Ranking antibody variants against a serine/threonine protein kinase

The target is a serine/threonine protein kinase: MNAEAGSLPEFDRSGTAALERSGTAARCGPEVVAPEGVEAQTCVMARGKAVWGRVYYRNTTGEELRSVLTLMGPGGRTVELHCAPAAHDEPGTCETPRVPSSGTPGSATAIAEFMGAGPVEEAPLLLRAGSERAPGARG

The starting antibody Fv, with heavy (HC) and light (LC) chains each numbered sequentially: VH: QVQLVQSGAEVKKPGASVKVSCKAFGYSFGFPFTHWVRQAPGQGLEWVGWIFTYDGNTNYAQKFQGRVTMTRDTSISTAYMELSRLRSDDTAVYYCARRGDKGLLKLIWGQGTMVTVSS VL: DIQMTQSPSSVSASVGDRVTIACRASESVLNNFNWYQQRPGKAPQLLIYAATLLNSGVPSRFSGSGSGTDFTLTINSLQPEDFATYYCQQTLITPRTFGGGTKLEIK

In silico complex, binder last:
Amino acid sequence: MNAEAGSLPEFDRSGTAALERSGTAARCGPEVVAPEGVEAQTCVMARGKAVWGRVYYRNTTGEELRSVLTLMGPGGRTVELHCAPAAHDEPGTCETPRVPSSGTPGSATAIAEFMGAGPVEEAPLLLRAGSERAPGARG
Amino acid sequence: QVQLVQSGAEVKKPGASVKVSCKAFGYSFGFPFTHWVRQAPGQGLEWVGWIFTYDGNTNYAQKFQGRVTMTRDTSISTAYMELSRLRSDDTAVYYCARRGDKGLLKLIWGQGTMVTVSS
Amino acid sequence: DIQMTQSPSSVSASVGDRVTIACRASESVLNNFNWYQQRPGKAPQLLIYAATLLNSGVPSRFSGSGSGTDFTLTINSLQPEDFATYYCQQTLITPRTFGGGTKLEIK
């Protein structure tokens, strides 16, 4: 039973309460699944005066992928991180660096994008998962 | 092939505004950001800002805060950059750039739009 | 804002030479870092992204190295078509600032 890294922290009615024991709050969008074998859920995390993006993912394609995690943070600042999801059937995570904020995830958003296998320059977009609850995926 | 086509050259007087367009062709899926970069004659590249495709959120370099507005019209796959209260040192080629449908780690650039501000 | 400092501002070299261009970020940008080539009268062209990865179609004589704050573009066995201006850019956090450029002149 894998209950560690790929698991979404429990989220209650307050943006801070589900992770209060750890001092970390999370706001997560819906889980998105691509038929090629990628699933992901993207969150905005907050602790103290720091905000960052986190994506939980599972890559069952059989090949290492590349992904981009973008945090659109307070004050309009964005931070982008490049990740390399391993080709294992195990949950994984990827996080942006932390940026200053008021400590709640309410105004920030994050989006994760996963490319297919093959040459990096030609790999198609497989999956886009956002931290916003209403529109998790566009297509 | 994904291509970005920008509006034509503009000549403006100081104090005026200019609006440059950037239309994407051959594009089948949403692309999260359109970036704008400029280059004054004989000078280096300067990042102006970006606009997020889904919700229109923007981030501008501090130098342009209050003078630049970036917008988009998803129905025609077009992004816009408007720069107001033009000064002679705003004379530059303005480029848009976006990620294509493939190669999320690289940008495809428009051909550039020359904006000349002269008295 | 993260300042990107390129050096040298210009360099003269002969065909066949090995040339290095340095770029320093005022704070860590991890590997979120690009190199561009711009030939006279043309739009910039991406050479290297993620600090070390060659863009499609870029000759193997180009290489990027570094992470954090210090980055290097290397051209092995310089060719006549390599005369251009080279720019670095950090892509970690907005504003996505560029270096001041390095003009490479072929003797």
């Amino acid at each position: 039973m894998n209950a560690e890294a790929g698991s979404l922290p429990e989220f209650d009615r307050s943006g801070t309460a589900a992770l209060e024991r750890s001092g970390t709050a999370a706001r997560c969008g819906p889980e998105v699944v691509a038929p090629e074998g990628v699933e992901a859920q993207t969150c905005v995390m907050a602790r103290g005066k720091a905000v960052w993006g986190r994506v939980y993912y599972r890559n069952t394609t059989g090949e290492e992928l590349r992904s981009v995690l973008t945090l659109m943070g307070p004050g309009g600042r964005t931070v982008e991180l490049h990740c390399a999801p391993a080709a294992h059937d195990e949950p994984g995570t990827c996080e942006t660096p932390r940026v200053p904020s008021s400590g709640t995830p309410g105004s920030a958003t994050a989006i994760a994008e996963f490319m297919g296998a093959g040459p990096v320059e030609e790999a198609p977009l497989l999956l886009r998962a956002g931290s916003e609850r209403a529109p998790g995926a566009r297509g | 092939q994904v291509q970005l086509v920008q509006s034509g050259a503009e000549v403006k007087k100081p104090g005026a505004s200019v609006k440059v367009s950037c239309k994407a062709f051959g594009y089948s899926f949403g692309f999260p950001f359109t970036h704008w970069v400029r280059q004054a004659p004989g000078q280096g590249l300067e990042w102006v800002g970006w606009i997020f495709t889904y919700d229109g959120n923007t981030n501008y370099a501090q130098k342009f805060q209050g003078r630049v507005t970036m917008t988009r019209d998803t129905s025609i796959s077009t992004a816009y950059m408007e720069l107001s209260r033009l000064r002679s040192d705003d004379t530059a080629v303005y480029y848009c750039a976006r990620r294509g449908d493939k190669g999320l780690l690289k940008l495809i650039w428009g051909q550039g739009t020359m904006v000349t501000v002269s008295s | 804002d993260i300042q990107m400092t390129q050096s040298p501002s210009s360099v003269s070299a002969s065909v066949g030479d090995r040339v290095t261009i340095a770029c320093r970020a005022s704070e860590s940008v991890l590997n979120n870092f690009n190199w561009y080539q711009q030939r006279p009268g043309k739009a910039p062209q991406l050479l290297i992204y993620a600090a070390t990865l060659l863009n499609s179609g870029v000759p193997s004589r180009f290489s990027g190295s570094g992470s954090g704050t210090d980055f290097t573009l290397t051209i092995n066995s310089l060719q006549p078509e390599d005369f251009a201006t080279y720019y670095c850019q950090q892509t970690l956090i907005t504003p996505r600032t560029f270096g001041g450029g390095t003009k490479l002149e072929i003797k």

All structures and effects on binding here are computed, not measured, and reflect a model's assessment of the interface.

What happens on changing HC glycine 103 to asparagine, in CDR-H3? Prediction: a large gain in binding. The starting design has no reliable placement on the target, whereas HC Asn103 rests against target Val120 and Glu121, hydrogen-bonds to the glutamate and pairs backbones with target Ala123. Its amide plausibly anchors the loop. The mutation is kept, and each step builds on the best design so far.

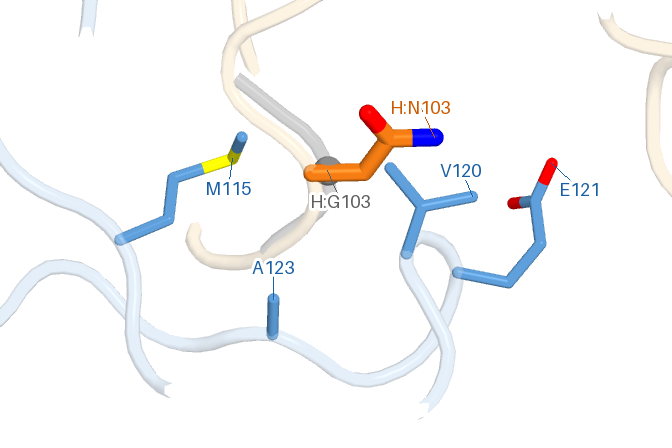
HC glycine 103 (gray) to asparagine (orange), with target Val120, Glu121 and Ala123 (blue). Dashes in these pictures mark polar contacts in a single prediction; the text follows the consensus of the predictions, so the two can differ.

What about its neighbour, HC leucine 104 to histidine? Prediction: binding is far weaker. Leucine lies against target Glu113, Met115 and Leu125, while histidine leaves no dependable model of the complex. This partly greasy patch may not suit a polar ring. Leucine stays.

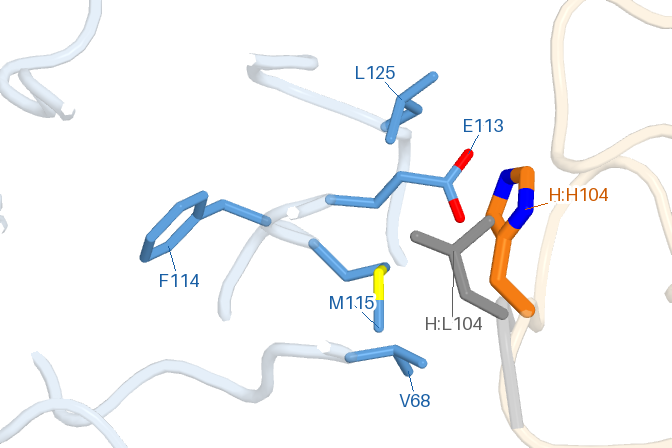
HC leucine 104 to histidine, with target Glu113, Met115 and Leu125.

How does HC phenylalanine 31 to tyrosine fare in CDR-H1? Prediction: essentially no change. Phenylalanine has no consistent contact here, and tyrosine only grazes target Glu113 and Arg128, so the hydroxyl seems to add little. It is not adopted.

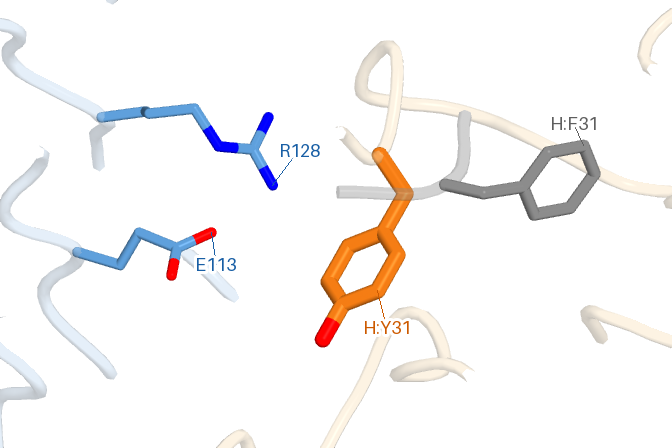
HC phenylalanine 31 to tyrosine, with target Glu113 and Arg128.

In CDR-L3, what comes of LC leucine 92 to phenylalanine? Prediction: the variant binds more tightly. Both residues touch target Val79 and form a backbone hydrogen bond with target Glu80, but the ring also lies against Glu80 and Pro97 of the target. HC Leu105 additionally reaches target Val120. Broader packing probably explains the gain, and the mutation carries forward.

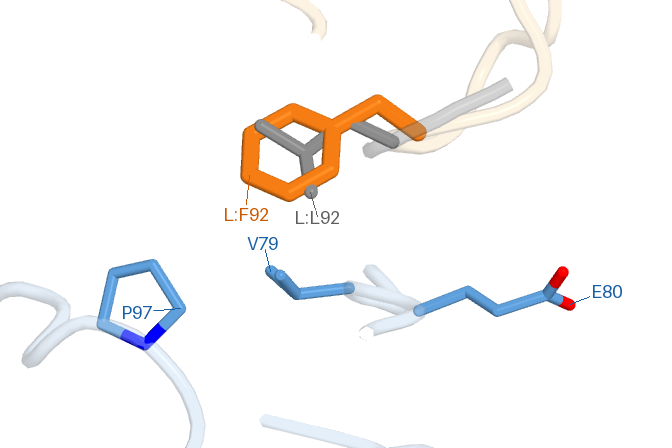
LC leucine 92 to phenylalanine, with target Val79, Glu80 and Pro97.

And next door, LC isoleucine 93 to tyrosine? Prediction: binding holds level. Either side chain covers target Arg77 and Val79, and an added contact between LC Phe92 and target Leu81 brings no evident benefit. Isoleucine remains.

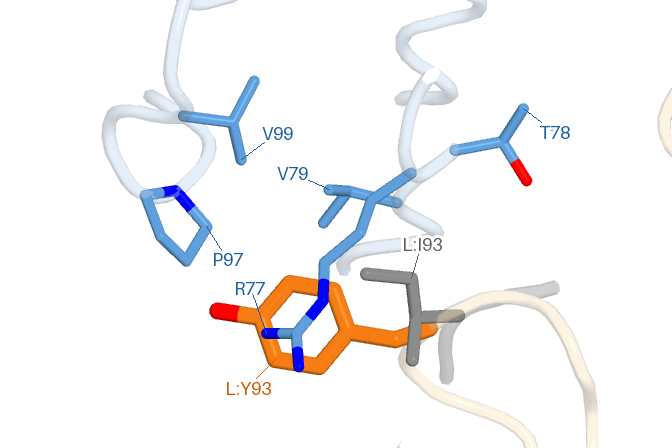
LC isoleucine 93 to tyrosine, with target Arg77 and Val79.

What follows from HC asparagine 103 to methionine? Prediction: a large loss. Methionine merely brushes target Glu121, without asparagine's hydrogen bonds. Some contacts appear elsewhere, but the salt bridge from HC Lys102 to target Glu122 is among those lost. Polar anchoring appears to matter more than bulk, and asparagine is retained.

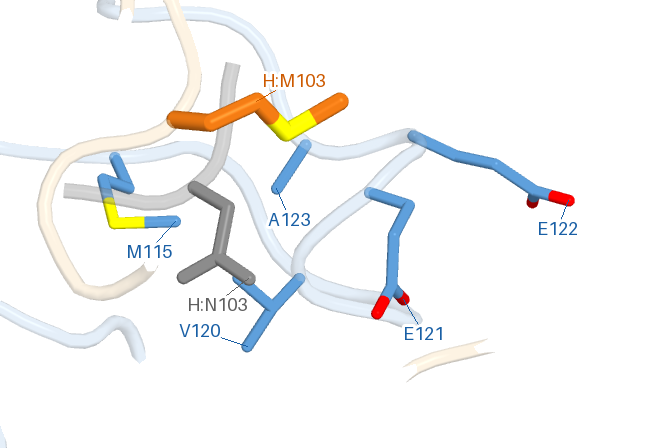
HC asparagine 103 to methionine, with target Val120, Glu121, Glu122 and Ala123.

In CDR-H2, what is the effect of HC tryptophan 50 to asparagine? Prediction: little difference. Tryptophan sits against target Met72 and Thr78, while asparagine scarcely reaches the threonine. HC Phe33 picks up contact with that residue, perhaps compensating. The design keeps tryptophan.

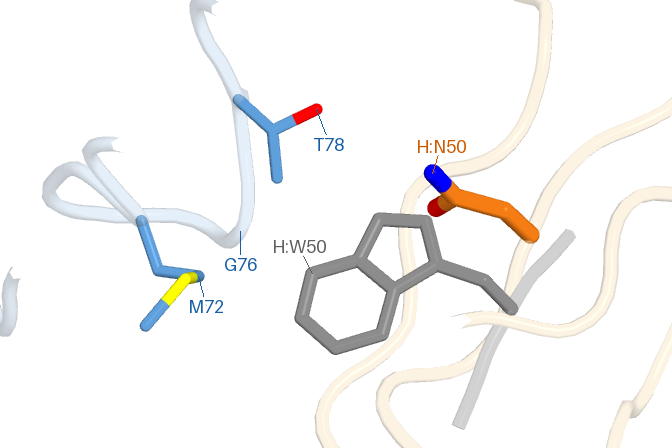
HC tryptophan 50 to asparagine, with target Met72 and Thr78.

How does CDR-L3 respond to LC threonine 94 to glutamate? Prediction: this is expected to hurt badly. Threonine bonds to the backbone of target Thr78 through both its own backbone and its hydroxyl. With glutamate, the antibody cannot be placed reliably, suggesting that a longer, charged side chain disrupts this close pairing. The mutation is dropped.

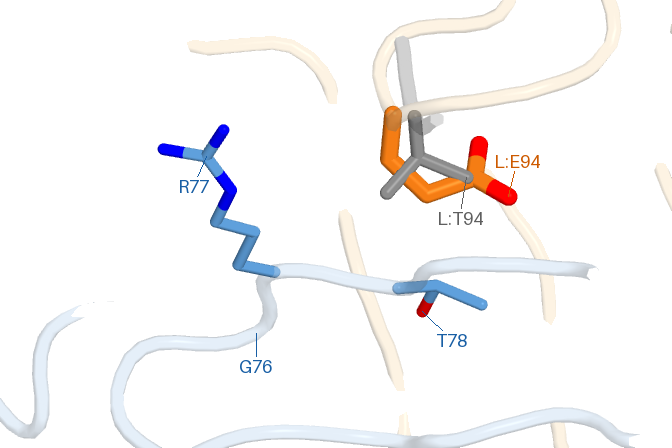
LC threonine 94 to glutamate, with target Gly76, Arg77 and Thr78.

What if one step combines HC glycine 30 to threonine in CDR-H1, LC asparagine 32 to serine in CDR-L1 and LC phenylalanine 92 to leucine? Prediction: much weaker binding, with no trustworthy bound structure. Previously, the HC Gly30 backbone bonded to target Arg128, and LC Asn32 to the backbone of target Glu80. Giving up the LC Phe92 ring probably contributes, but this step cannot apportion the loss. None is kept.

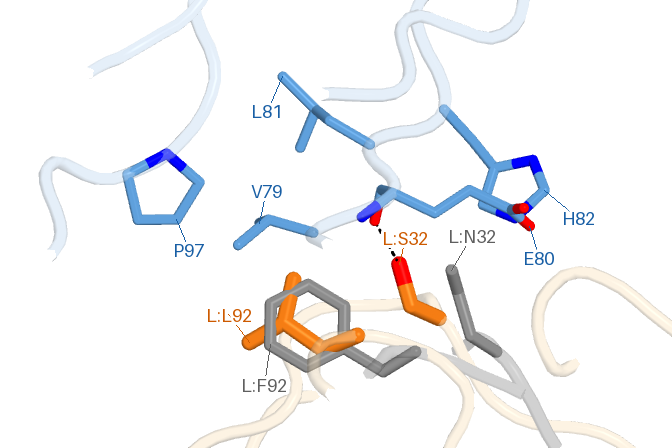
LC phenylalanine 92 to leucine and asparagine 32 to serine, with target Val79, Glu80 and Pro97.

What does LC threonine 94 to tryptophan do? Prediction: a loss. Tryptophan preserves the backbone pairing, touches target Thr70, Thr78 and Glu80, and hydrogen-bonds to the glutamate. However, the hydroxyl's bond disappears, LC Ile93 leaves target Val79 and HC Trp50 leaves target Thr78. The new contacts apparently do not repay the disruption, so threonine stays.

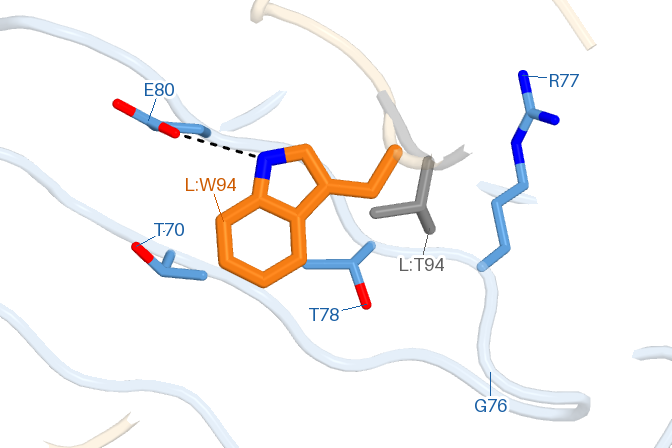
LC threonine 94 to tryptophan, with target Thr70, Thr78 and Glu80.

How do HC phenylalanine 31 to tyrosine, HC leucine 104 to serine and, in CDR-L3, LC arginine 96 to tryptophan act together? Prediction: binding weakens sharply. HC Tyr31 only skims target Arg128, HC Ser104 retains just target Met115, and LC Trp96 forfeits arginine's salt bridge to target Glu80. Bridges to target Glu113 and Glu122 also vanish. Since the tyrosine alone was neutral earlier, the other mutations are likelier causes. All are discarded.

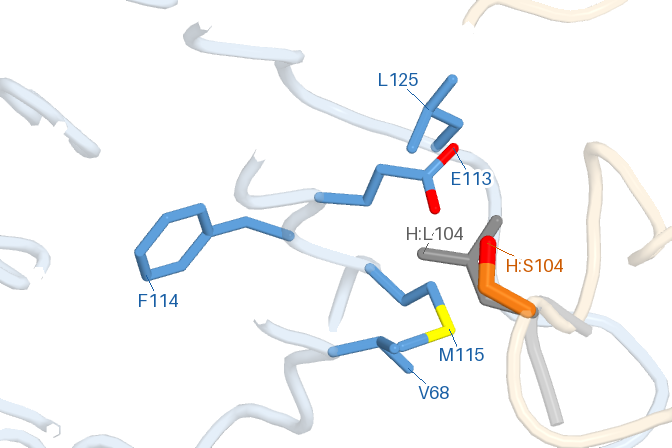
HC leucine 104 to serine, with target Glu113, Met115 and Leu125.

Back in CDR-H3, what about HC arginine 99 to histidine? Prediction: no appreciable shift. Arginine forms a salt bridge with target Glu113, while histidine has no lasting contact. The bridge may be dispensable, or offset by new contacts from HC Trp50 and LC Thr94. Arginine remains.

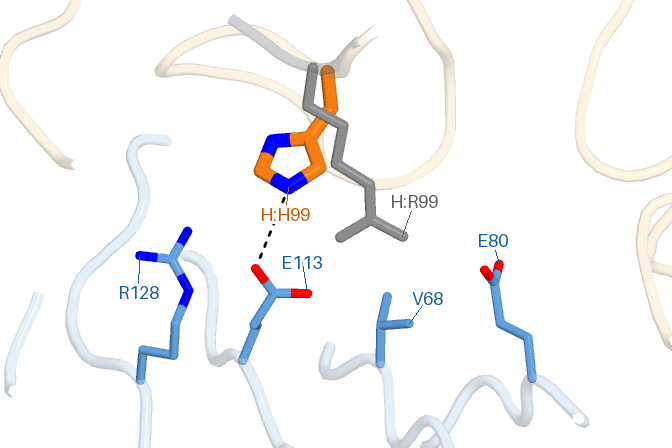
HC arginine 99 to histidine, with target Glu113 and Arg128.

What results from LC threonine 91 to histidine, in CDR-L3? Prediction: a large loss. Threonine lightly touches target Glu80, and histidine does likewise while also grazing target His82. These contacts do not explain the result. The mutation is set aside.

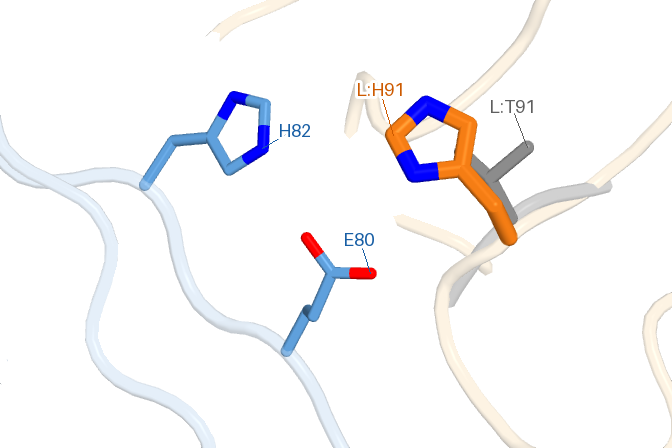
LC threonine 91 to histidine, with target Glu80 and His82.

How does LC asparagine 32 to methionine compare? Prediction: about even. A hydrogen bond to the target's Glu80 backbone gives way to packing along target Glu80, Leu81 and His82, seemingly a fair exchange. Asparagine stays.

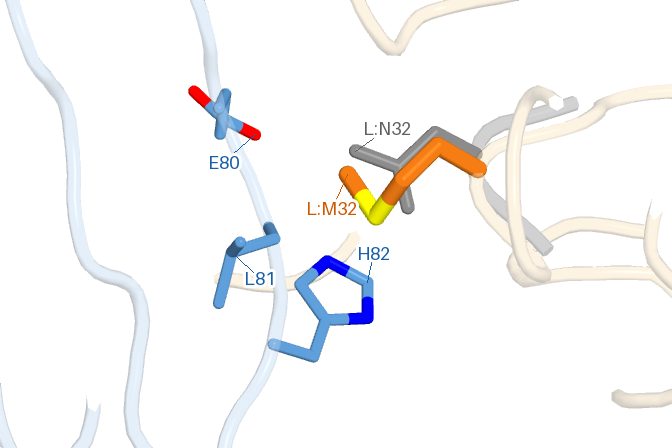
LC asparagine 32 to methionine, with target Glu80, Leu81 and His82.

What happens with HC proline 32 to glutamine in CDR-H1, plus LC leucine 30 to tyrosine and LC asparagine 31 to aspartate in CDR-L1? Prediction: the combination is expected to help. All three original residues made only glancing contacts. Now LC Tyr30 lies against target Leu81 and Pro97, while LC Asp31 and LC Asn32 hydrogen-bond to target His82. HC Gln32 has no stable contact, and nearby HC Phe31 gains packing as other HC contacts with target Leu125 and Arg128 fall away. A ring on nonpolar residues and a carboxylate beside histidine make chemical sense, but no mutation can be credited alone. All three carry forward.

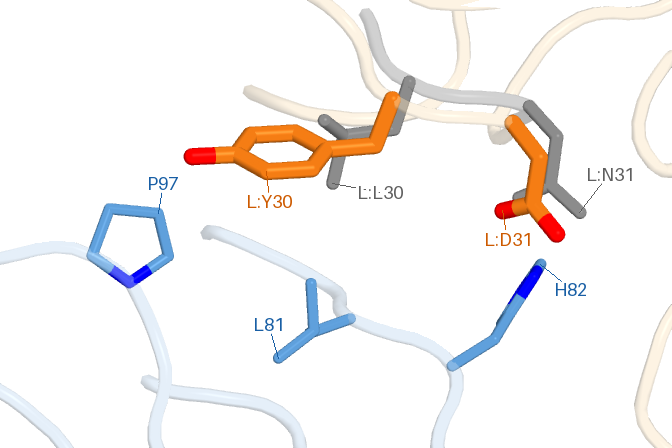
LC leucine 30 to tyrosine and asparagine 31 to aspartate, with target Leu81, His82 and Pro97.

In this new setting, how does HC phenylalanine 31 to tyrosine fare? Prediction: again, no real change. Phenylalanine now contacts target Ile111, Arg128 and Ala134, whereas tyrosine keeps only the arginine, suggesting that the ring's exact fit matters little. Phenylalanine is retained.

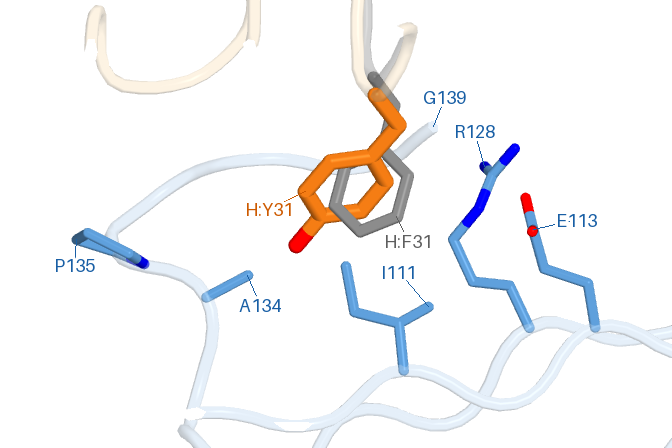
HC phenylalanine 31 to tyrosine, with target Ile111, Arg128 and Ala134.

What does LC asparagine 32 to serine do by itself? Prediction: binding is much the same. Serine keeps the bond to the target's Glu80 backbone but loses the one to target His82, which seems expendable. This hints that serine alone did not cause the earlier combined loss, although its neighbours have since changed. Asparagine remains.

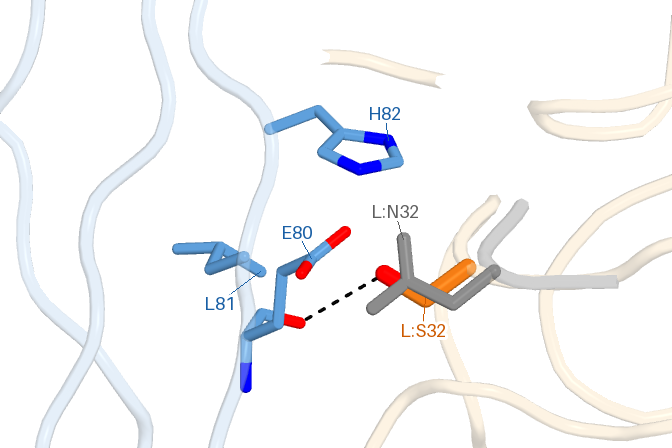
LC asparagine 32 to serine, with target Glu80 and His82.

The best design overall carries HC Gln32 and Asn103 with LC Tyr30, Asp31 and Phe92. It has a confidently modelled interface and is predicted to bind far more tightly than the start: VH: QVQLVQSGAEVKKPGASVKVSCKAFGYSFGFQFTHWVRQAPGQGLEWVGWIFTYDGNTNYAQKFQGRVTMTRDTSISTAYMELSRLRSDDTAVYYCARRGDKNLLKLIWGQGTMVTVSS VL: DIQMTQSPSSVSASVGDRVTIACRASESVYDNFNWYQQRPGKAPQLLIYAATLLNSGVPSRFSGSGSGTDFTLTINSLQPEDFATYYCQQTFITPRTFGGGTKLEIK

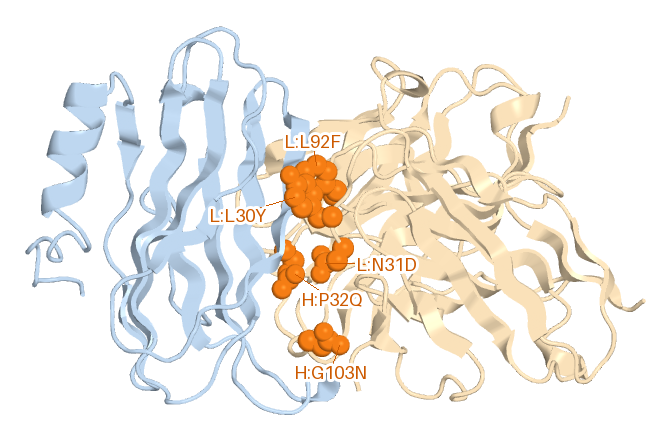
The final complex, with the target pale blue, the binder pale orange and side chains that differ from the start as orange spheres.

On the HC side, the predictions favor a hydrogen-bonding asparagine at 103 against target Glu121 and Ala123, and a nonpolar leucine at 104 against target Met115. Around them, HC Lys102 and Lys106 pair with target Glu122 and Glu121, though neither lysine was varied.

On the LC side, they favor backbone pairing along the target strand from Thr78 to Glu80, with an aromatic ring at LC 92 and a compact threonine at LC 94. An aromatic at LC 30 near target Pro97, an acid at LC 31 beside target His82 and an arginine at LC 96 opposite target Glu80 also look suitable, on evidence from combined mutations only.

HC 31, 50 and 99 and LC 32 and 93 tolerate the single substitutions tried. The predictions argue against glycine or methionine at HC 103, polar replacements at HC 104, histidine at LC 91, and glutamate or tryptophan at LC 94, even where a larger side chain touches more of the target.